The starting design was a 112-residue nanobody (VHH) that took up no well-defined position on its target, a DUF493 domain-containing protein from Flavobacteriaceae. All structures and binding effects described here were predicted by computation, and none was measured in a laboratory.

Target sequence: MKTEQELQEFYERLKNELLETTVFPTKYLYKFIIPNEDSKLVQLEEVFKGTDAKITIKDSSKAKYKGVSVEITLQNPDEVIAYYKAAGKVEGILSL

Starting design: EVQLVESGGGLVQAGGSLRLSCVASGINIGDYSLAWYRQPPGNERDWVATIGTNYIVYADSVKGRFTVSRDNAKNTLYLQMNSLEPEDTATYYCWDNRNRIWGQGTLVTVSS

The two are predicted to dock like this:
């Protein structure tokens, strides 16, 4: 579990890395791990509702967690961070 | 045809307030993820805020000073800007995340 300060430092580092390594607009791939609960999946899907995102769920039969991949075209590094922030509100989520 | 039309820009003194509007046509704004961006003179467009169907996220530089809202009946997205600083000077655009369409922009100038 990260503090708000640790999250802010992570986002700043990510933005700088993206500015140095990535040409925007780009197809960005999020990889999330969530508890295997329908409410968590719905919450995560709502983050990307109304966008061009393609969401893929890795089915595990009785696993405790679900893998969720989201491919979305983004305009700049701040937009990348915006979706990490929105997805981060899902309790128990891990962003890979 | 999807269109986004921004308005409400103008000249304002530092510390002042201004409300921008983005009127949409061709979509029902309540079903879409939208964003505000701004382009300072001579610079690239910077993200300001994203409003999803049930959440809002702000850039750190505007958090606490800017508020995004929508009025579904008027099919309009708003950006309320308070405590304006000269660094907020930019052309402001609304953005449709699904259709990938920009508005024409509205210029905000904040004088010292």
């Amino acid at each position: 579990m990260k503090t708000e300060q640790e999250l802010q430092e992570f986002y700043e580092r990510l933005k700088n890395e993206l500015l140095e390594t990535t040409v925007f607009p780009t197809k960005y791939l999020y990889k999330f791990i969530i508890p295997n609960e329908d409410s968590k999946l719905v919450q995560l899907e709502e983050v990307f509702k109304g966008t061009d995102a393609k969401i893929t769920i890795k089915d595990s039969s009785k696993a405790k967690y679900k893998g969720v991949s989201v491919e979305i075209t983004l305009q700049n590094p701040d937009e990348v961070i915006a979706y990490y922030k929105a997805a981060g509100k899902v309790e128990g989520i891990l962003s890979l | 045809e999807v269109q986004l039309v921004e308005s409400g820009g103008g000249l304002v003194q530092a510390g002042g307030s201004l409300r921008l509007s983005c009127v949409a046509s061709g979509i029902n704004i309540g079903d879409y993820s939208l964003a505000w961006y701004r382009q300072p003179p001579g610079n690239e467009r910077d993200w300001v805020a994203t409003i999803g169907t049930n959440y809002i996220v702000y850039a750190d530089s505007v958090k606490g000073r800017f508020t995004v809202s929508r009025d579904n009946a008027k099919n309009t997205l708003y950006l309320q800007m308070n405590s304006l600083e000269p660094e907020d000077t930019a052309t402001y655009y609304c953005w449709d995340n699904r259709n990938r369409i920009w508005g024409q922009g509205t210029l905000v100038t904040v004088s010292s």

Residues were numbered sequentially along each chain, not by an antibody scheme. Each mutant was built on and compared with the running best, initially the starting design, and an edit was carried forward only where stated.

N97Y replaced a small amide in the binder's CDR3 with an aromatic ring. Like every residue of the starting design, Asn97 had no contacts that could be reliably assigned. Predicted binding was essentially unchanged. The mutant's placement remained uncertain, so the ring showed no sign of anchoring the loop.

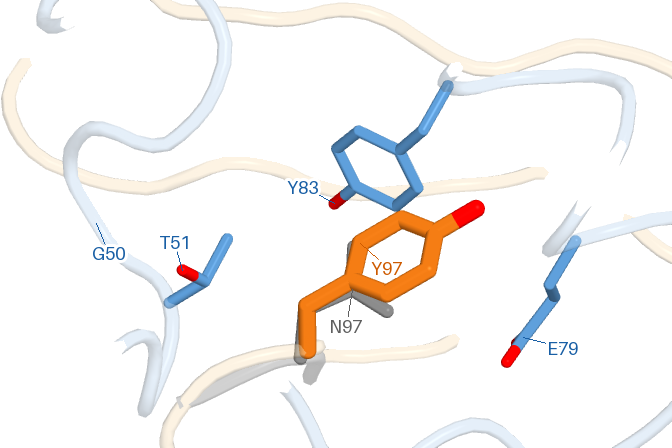
N97Y, with the old side chain in gray, the new one in orange, and target residues Gly50, Thr51, Glu79 and Tyr83 in blue. Throughout, dashed lines are the polar contacts of just the one model drawn; the description keeps to bonds found in a majority of the models.

R98F exchanged the neighbouring CDR3 residue, the positively charged Arg98, for a hydrophobic ring. This mutant came out behind in the prediction. It had no settled orientation either, and although the lost charge may have mattered, no contacts were available to confirm this.

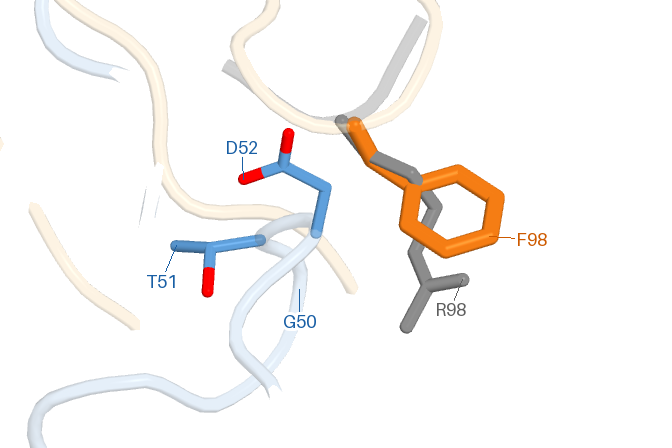
R98F, shown with target residues Gly50, Thr51 and Asp52.

In the binder's CDR2, Y55N substituted a short polar amide for Tyr55, which had no established partner. Predicted binding was reduced. The complex stayed poorly defined, leaving the loss of aromatic surface as a tentative explanation.

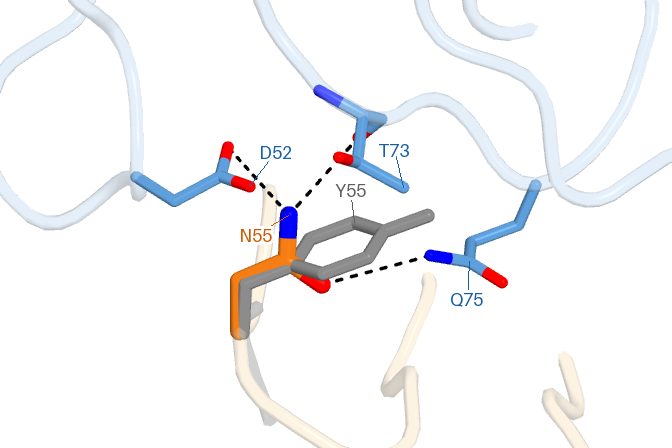
Y55N, with the old binder laid onto the new pose and target residues Asp52, Thr73 and Gln75 drawn.

V57N put an amide of similar size in place of the hydrophobic Val57, also in CDR2. The prediction placed this mutant behind the running best. No dependable binding mode emerged, but the result suggested that a nonpolar side chain suited the position better.

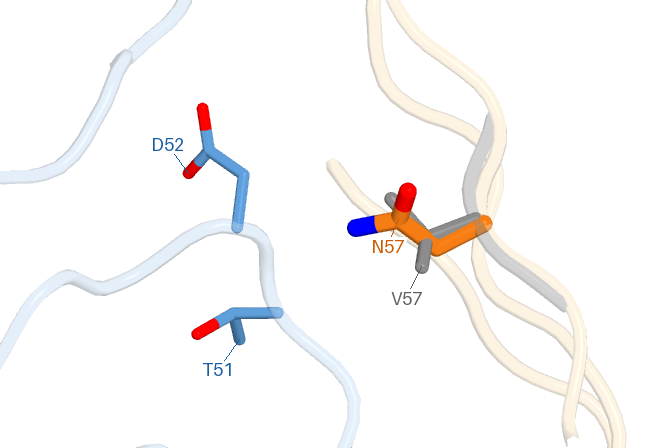
V57N, with the old binder superimposed on the new pose beside target residues Thr51 and Asp52.

N97M gave the binder a longer, flexible, nonpolar side chain in place of Asn97. Predicted binding stayed about level, and the edit was not retained. The mutant did adopt a defined position, in which Met97 lay against target Thr51 and Tyr83 and formed a backbone-to-backbone hydrogen bond with target Asp52. These contacts did not explain why no gain followed.

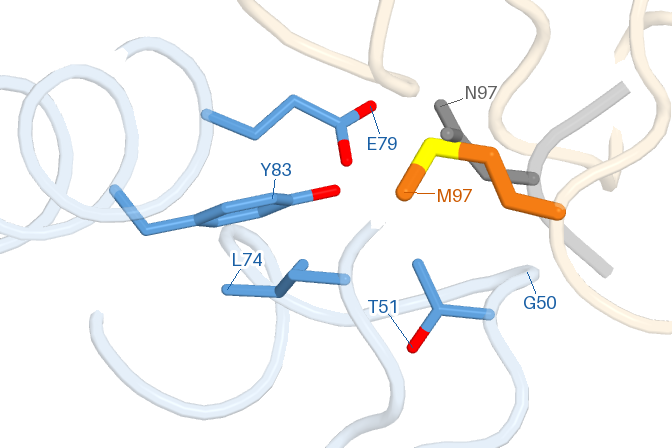
N97M among target residues Gly50, Thr51, Leu74, Glu79 and Tyr83.

Y55A cut the binder's Tyr55 back to a methyl group. The edit reduced predicted binding. Placement was unresolved, but the agreement with Y55N suggested that small side chains, polar or not, were poor substitutes for the ring.

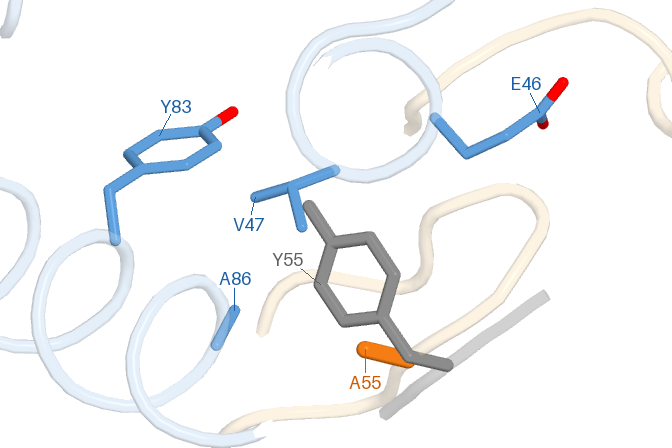
Y55A, shown with target residues Glu46, Val47, Tyr83 and Ala86.

S33Y introduced a bulky ring into CDR1 at Ser33, a small residue without assignable contacts in the starting design. The mutant fell behind in the prediction. Crowding was a possible cause, though the modelled complex was too uncertain to show it.

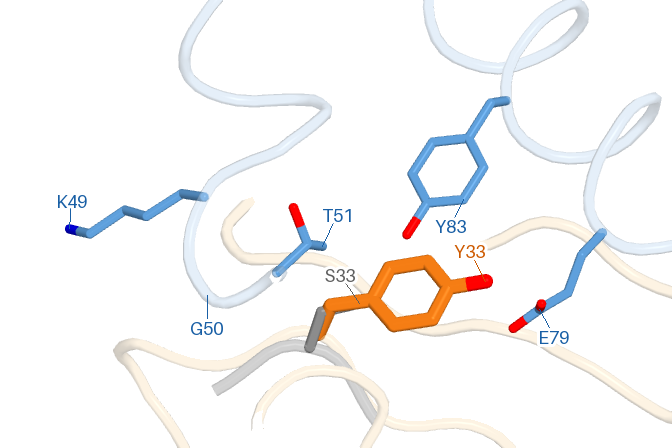
S33Y beside target residues Lys49, Gly50, Thr51, Glu79 and Tyr83.

N97W replaced the binder's Asn97 with the largest aromatic side chain. Predicted binding was reduced, and the nanobody again lacked a consistent position. Together with N97Y, this implied that added bulk alone did not help here.

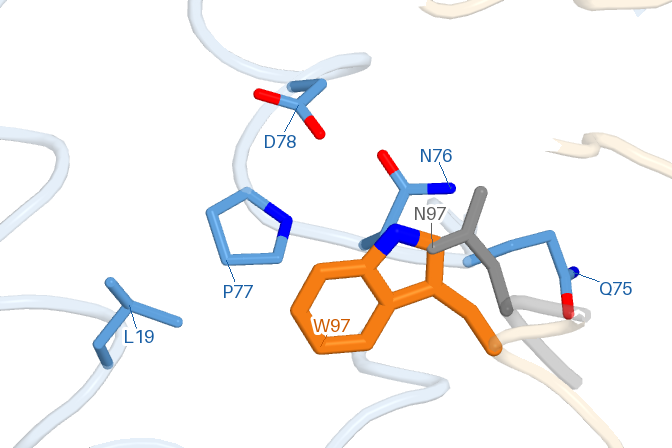
N97W, with the old binder laid onto the new pose near target residues Leu19, Gln75, Asn76, Pro77 and Asp78.

N97Q kept the amide of the binder's Asn97 but extended it by one methylene group. This mutant came out far ahead in the prediction and became the running best. The nanobody now sat in a defined position, with Gln97 packed against target Thr51 and Ile72. Gln97 also hydrogen-bonded to the target backbone at Asp52 and Thr73, and to the Asp52 side chain. Reach and polarity were probably both required: asparagine had the same amide on a shorter stem, methionine had similar length without the amide, and the aromatic residues had a different shape altogether.

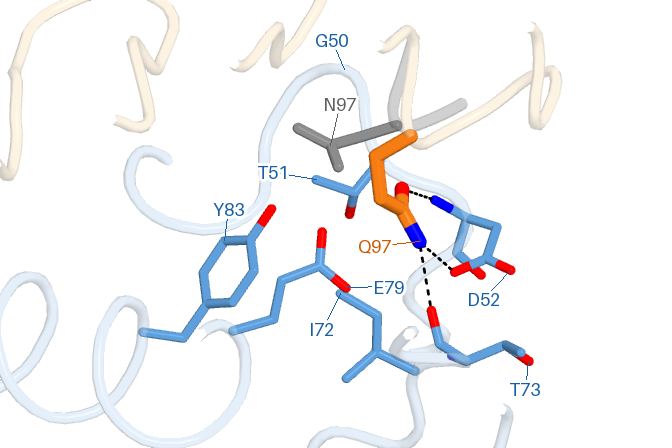
N97Q among target residues Gly50, Thr51, Asp52, Ile72, Thr73, Glu79 and Tyr83.

On this new background, R98D reversed the charge of the binder's Arg98, which rested against target Gly50 and Thr51 and hydrogen-bonded to the Thr51 backbone. Predicted binding was sharply reduced, and the defined placement was lost. Aspartate was probably too short to reproduce the packing, and its negative charge may have been repelled by target Asp52.

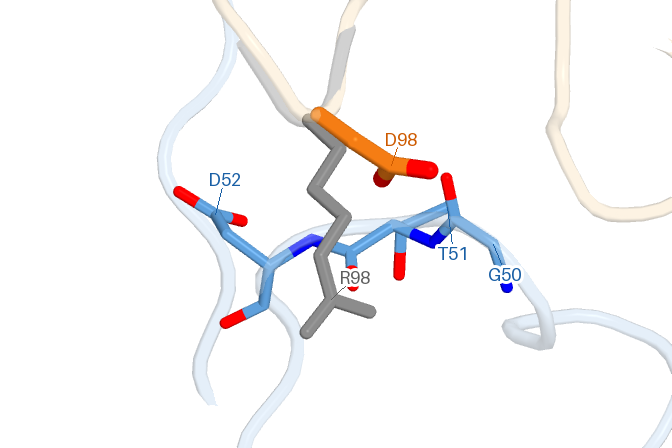
R98D, with the mutant laid onto the earlier design's pose beside target residues Gly50, Thr51 and Asp52.

Q97P placed proline at the binder's Gln97, which had engaged target Thr51, Asp52, Ile72 and Thr73. The mutant came out far behind in the prediction and could no longer be positioned reliably. Proline lacks both a side-chain amide and a backbone NH, so it probably dismantled the hydrogen bonding while also constraining the loop.

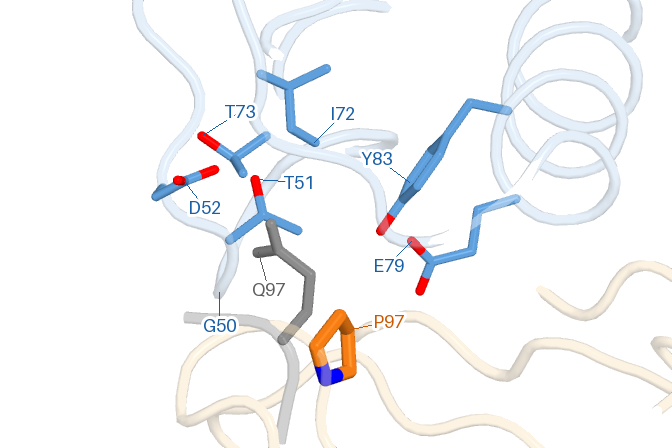
Q97P, shown with target residues including Thr51, Asp52, Ile72 and Thr73.

R98K preserved the positive charge of the binder's Arg98, the residue lying along target Gly50 and Thr51, but traded its guanidinium group for an amine. Predicted binding improved, and N97Q+R98K became the running best. Lys98 kept the packing against both target residues without the hydrogen bond to the Thr51 backbone, so that bond appeared dispensable. Alongside the phenylalanine and aspartate mutants, this pointed to a preference for a long, flexible, positive side chain. The contacts did not reveal why lysine surpassed arginine.

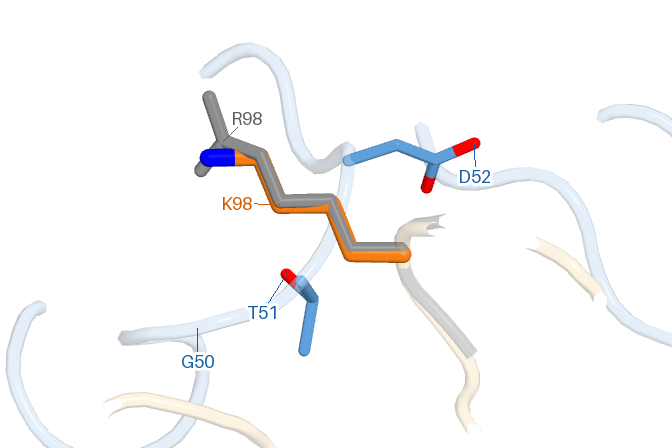
R98K next to target residues Gly50, Thr51 and Asp52.

Y55D installed a carboxylate at the binder's Tyr55, which in the running best touched the target's helical residues Val47 and Ala86 and hydrogen-bonded to the Val47 backbone. A large drop in predicted binding followed, and the nanobody lost its defined orientation. A short, charged group would cover this nonpolar patch poorly and be costly to remove from water.

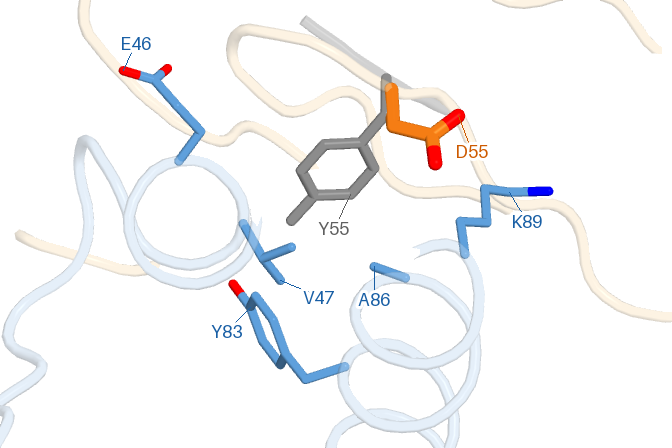
Y55D, with the mutant superimposed on the earlier design's pose near target residues Glu46, Val47, Tyr83, Ala86 and Lys89.

T53A trimmed Thr53, a CDR2 residue that leaned on target Lys49. Predicted binding was about the same, and the running best kept its threonine. Ala53 only grazed target Glu46 and Lys49, while a salt bridge appeared elsewhere between binder Lys63 and target Glu4. Either the threonine contributed little, or the new ion pair offset its loss.

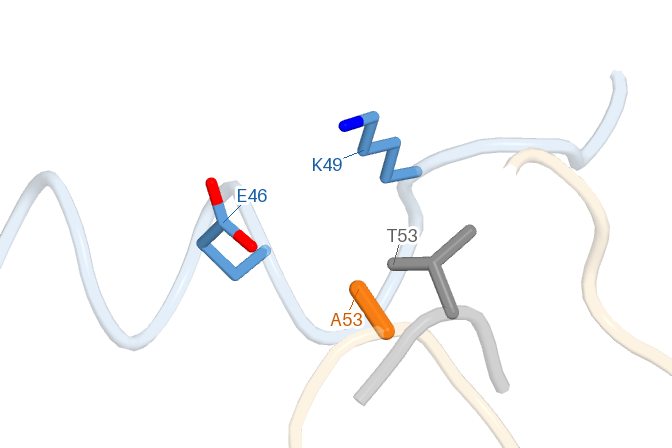
T53A beside target residues Glu46 and Lys49.

R100G removed the side chain of Arg100 in CDR3, which formed a salt bridge with target Asp52 and both packed against and hydrogen-bonded to target Thr73. The mutant came out behind in the prediction. Gly100 made no lasting contact with the target, so the lost charge pairing and strand contacts were the likely cause, perhaps compounded by a more flexible loop.

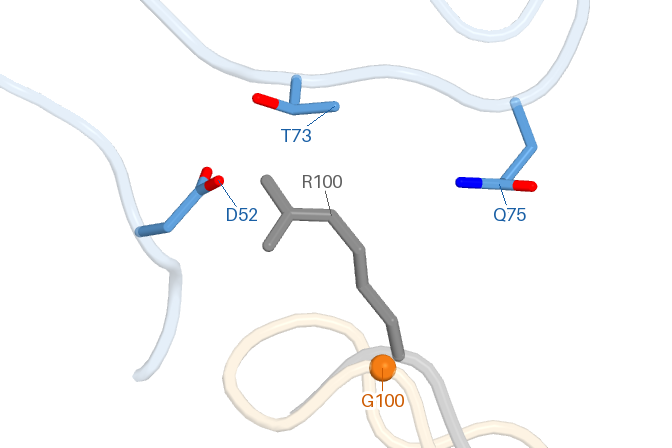
R100G, shown with target residues Asp52, Thr73 and Gln75.

Q97G stripped the side chain from the binder's Gln97, which linked the target loop at Thr51 and Asp52 to the strand at Ile72 and Thr73. Predicted binding was greatly reduced. Gly97 held no persistent contact with either segment. Because glycine imposes none of proline's rigidity, the result supported the view that the glutamine side chain itself was important.

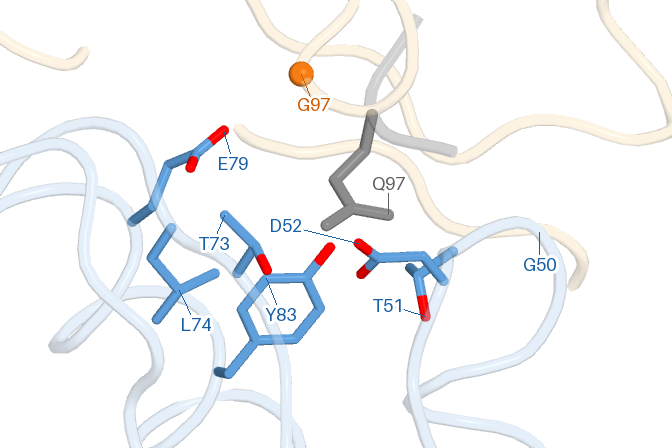
Q97G among target residues Gly50, Thr51, Asp52, Thr73, Leu74, Glu79 and Tyr83.

Y55F removed only the hydroxyl from the binder's Tyr55, which contacted target Val47 and Ala86 and hydrogen-bonded to the Val47 backbone. Predicted binding improved greatly, making Y55F+N97Q+R98K the running best. Phe55 gave up the hydrogen bond but packed against target Tyr83 as well as Val47 and Ala86. Elsewhere, the binder's framework Tyr37 gained a hydrogen bond to target Glu79, and its Thr50 came against target Tyr83. Without the hydroxyl, the ring probably settled more closely into the hydrophobic patch and let neighbouring binder residues approach.

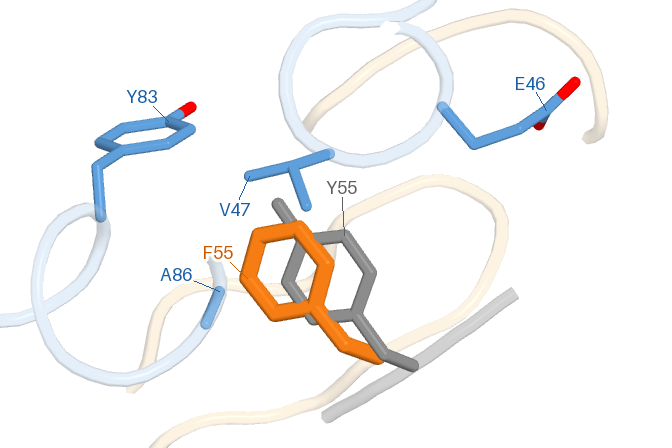
Y55F beside target residues Glu46, Val47, Tyr83 and Ala86.

F55M substituted a flexible thioether chain for the binder's Phe55, which sat against target Val47, Tyr83 and Ala86. The prediction put this mutant far behind. Met55 still reached target Tyr83 and Ala86 but not Val47, and binder Thr50 lost its contact with Tyr83. New packing of binder Val57 against target Ala86 and a salt bridge from binder Asp60 to target Lys85 did not compensate. Hydrophobicity alone therefore seemed insufficient, and a broad, rigid ring was probably needed to span the patch.

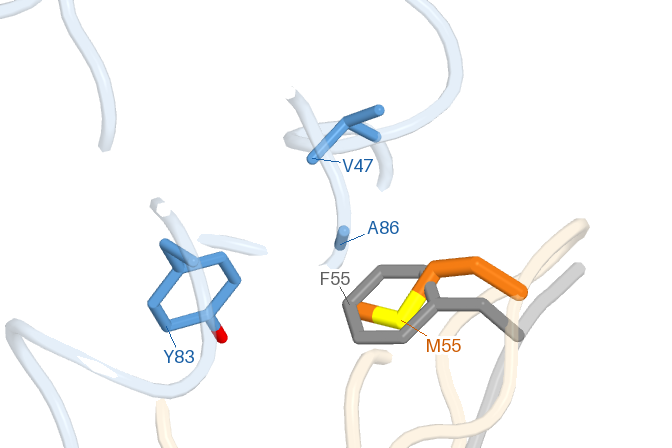
F55M, shown with target residues Val47, Tyr83 and Ala86.

The best design overall was Y55F+N97Q+R98K, which came out far ahead of the starting design in the prediction and had a confidently modelled interface.

Final design: EVQLVESGGGLVQAGGSLRLSCVASGINIGDYSLAWYRQPPGNERDWVATIGTNFIVYADSVKGRFTVSRDNAKNTLYLQMNSLEPEDTATYYCWDQKNRIWGQGTLVTVSS

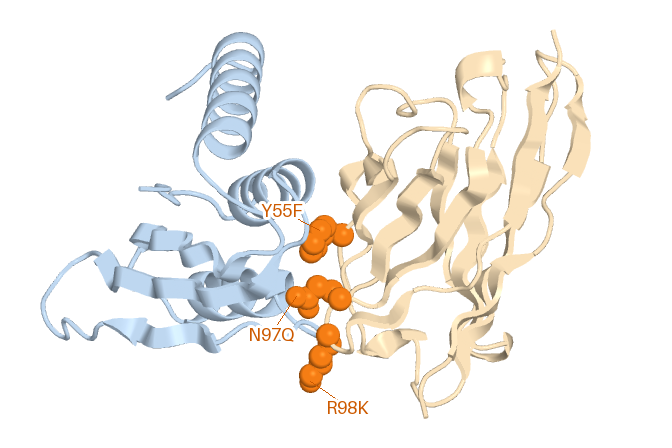
The whole final complex, with the target in pale blue, the binder in pale orange and the side chains changed by Y55F+N97Q+R98K as orange spheres.

The predictions favored a binder that met two chemically different parts of this target. The helical patch formed by target Val47, Tyr83 and Ala86 was best served by phenylalanine at binder position 55, a flat, nonpolar ring with no hydroxyl. The target loop from Gly50 to Asp52 and the adjacent strand at Ile72 and Thr73 suited long polar side chains from CDR3. These were glutamine at 97 to hydrogen-bond to the target backbone, lysine at 98 to lie along the loop, and arginine at 100 to pair with target Asp52.

Around these positions, binder Ser33 hydrogen-bonded to target Gly50 and Tyr83, and binder Val57 covered target Ala82, consistent with a small residue at 33 and a nonpolar one at 57. The binder's Tyr37, Trp47, Thr50 and Trp95 also met the target but were never varied, while position 53 tolerated alanine. The predictions disfavored small, charged or flexible replacements for the ring at 55; tryptophan, proline or glycine at 97; aspartate or phenylalanine at 98; tyrosine at 33; asparagine at 57; and removal of the arginine side chain at 100.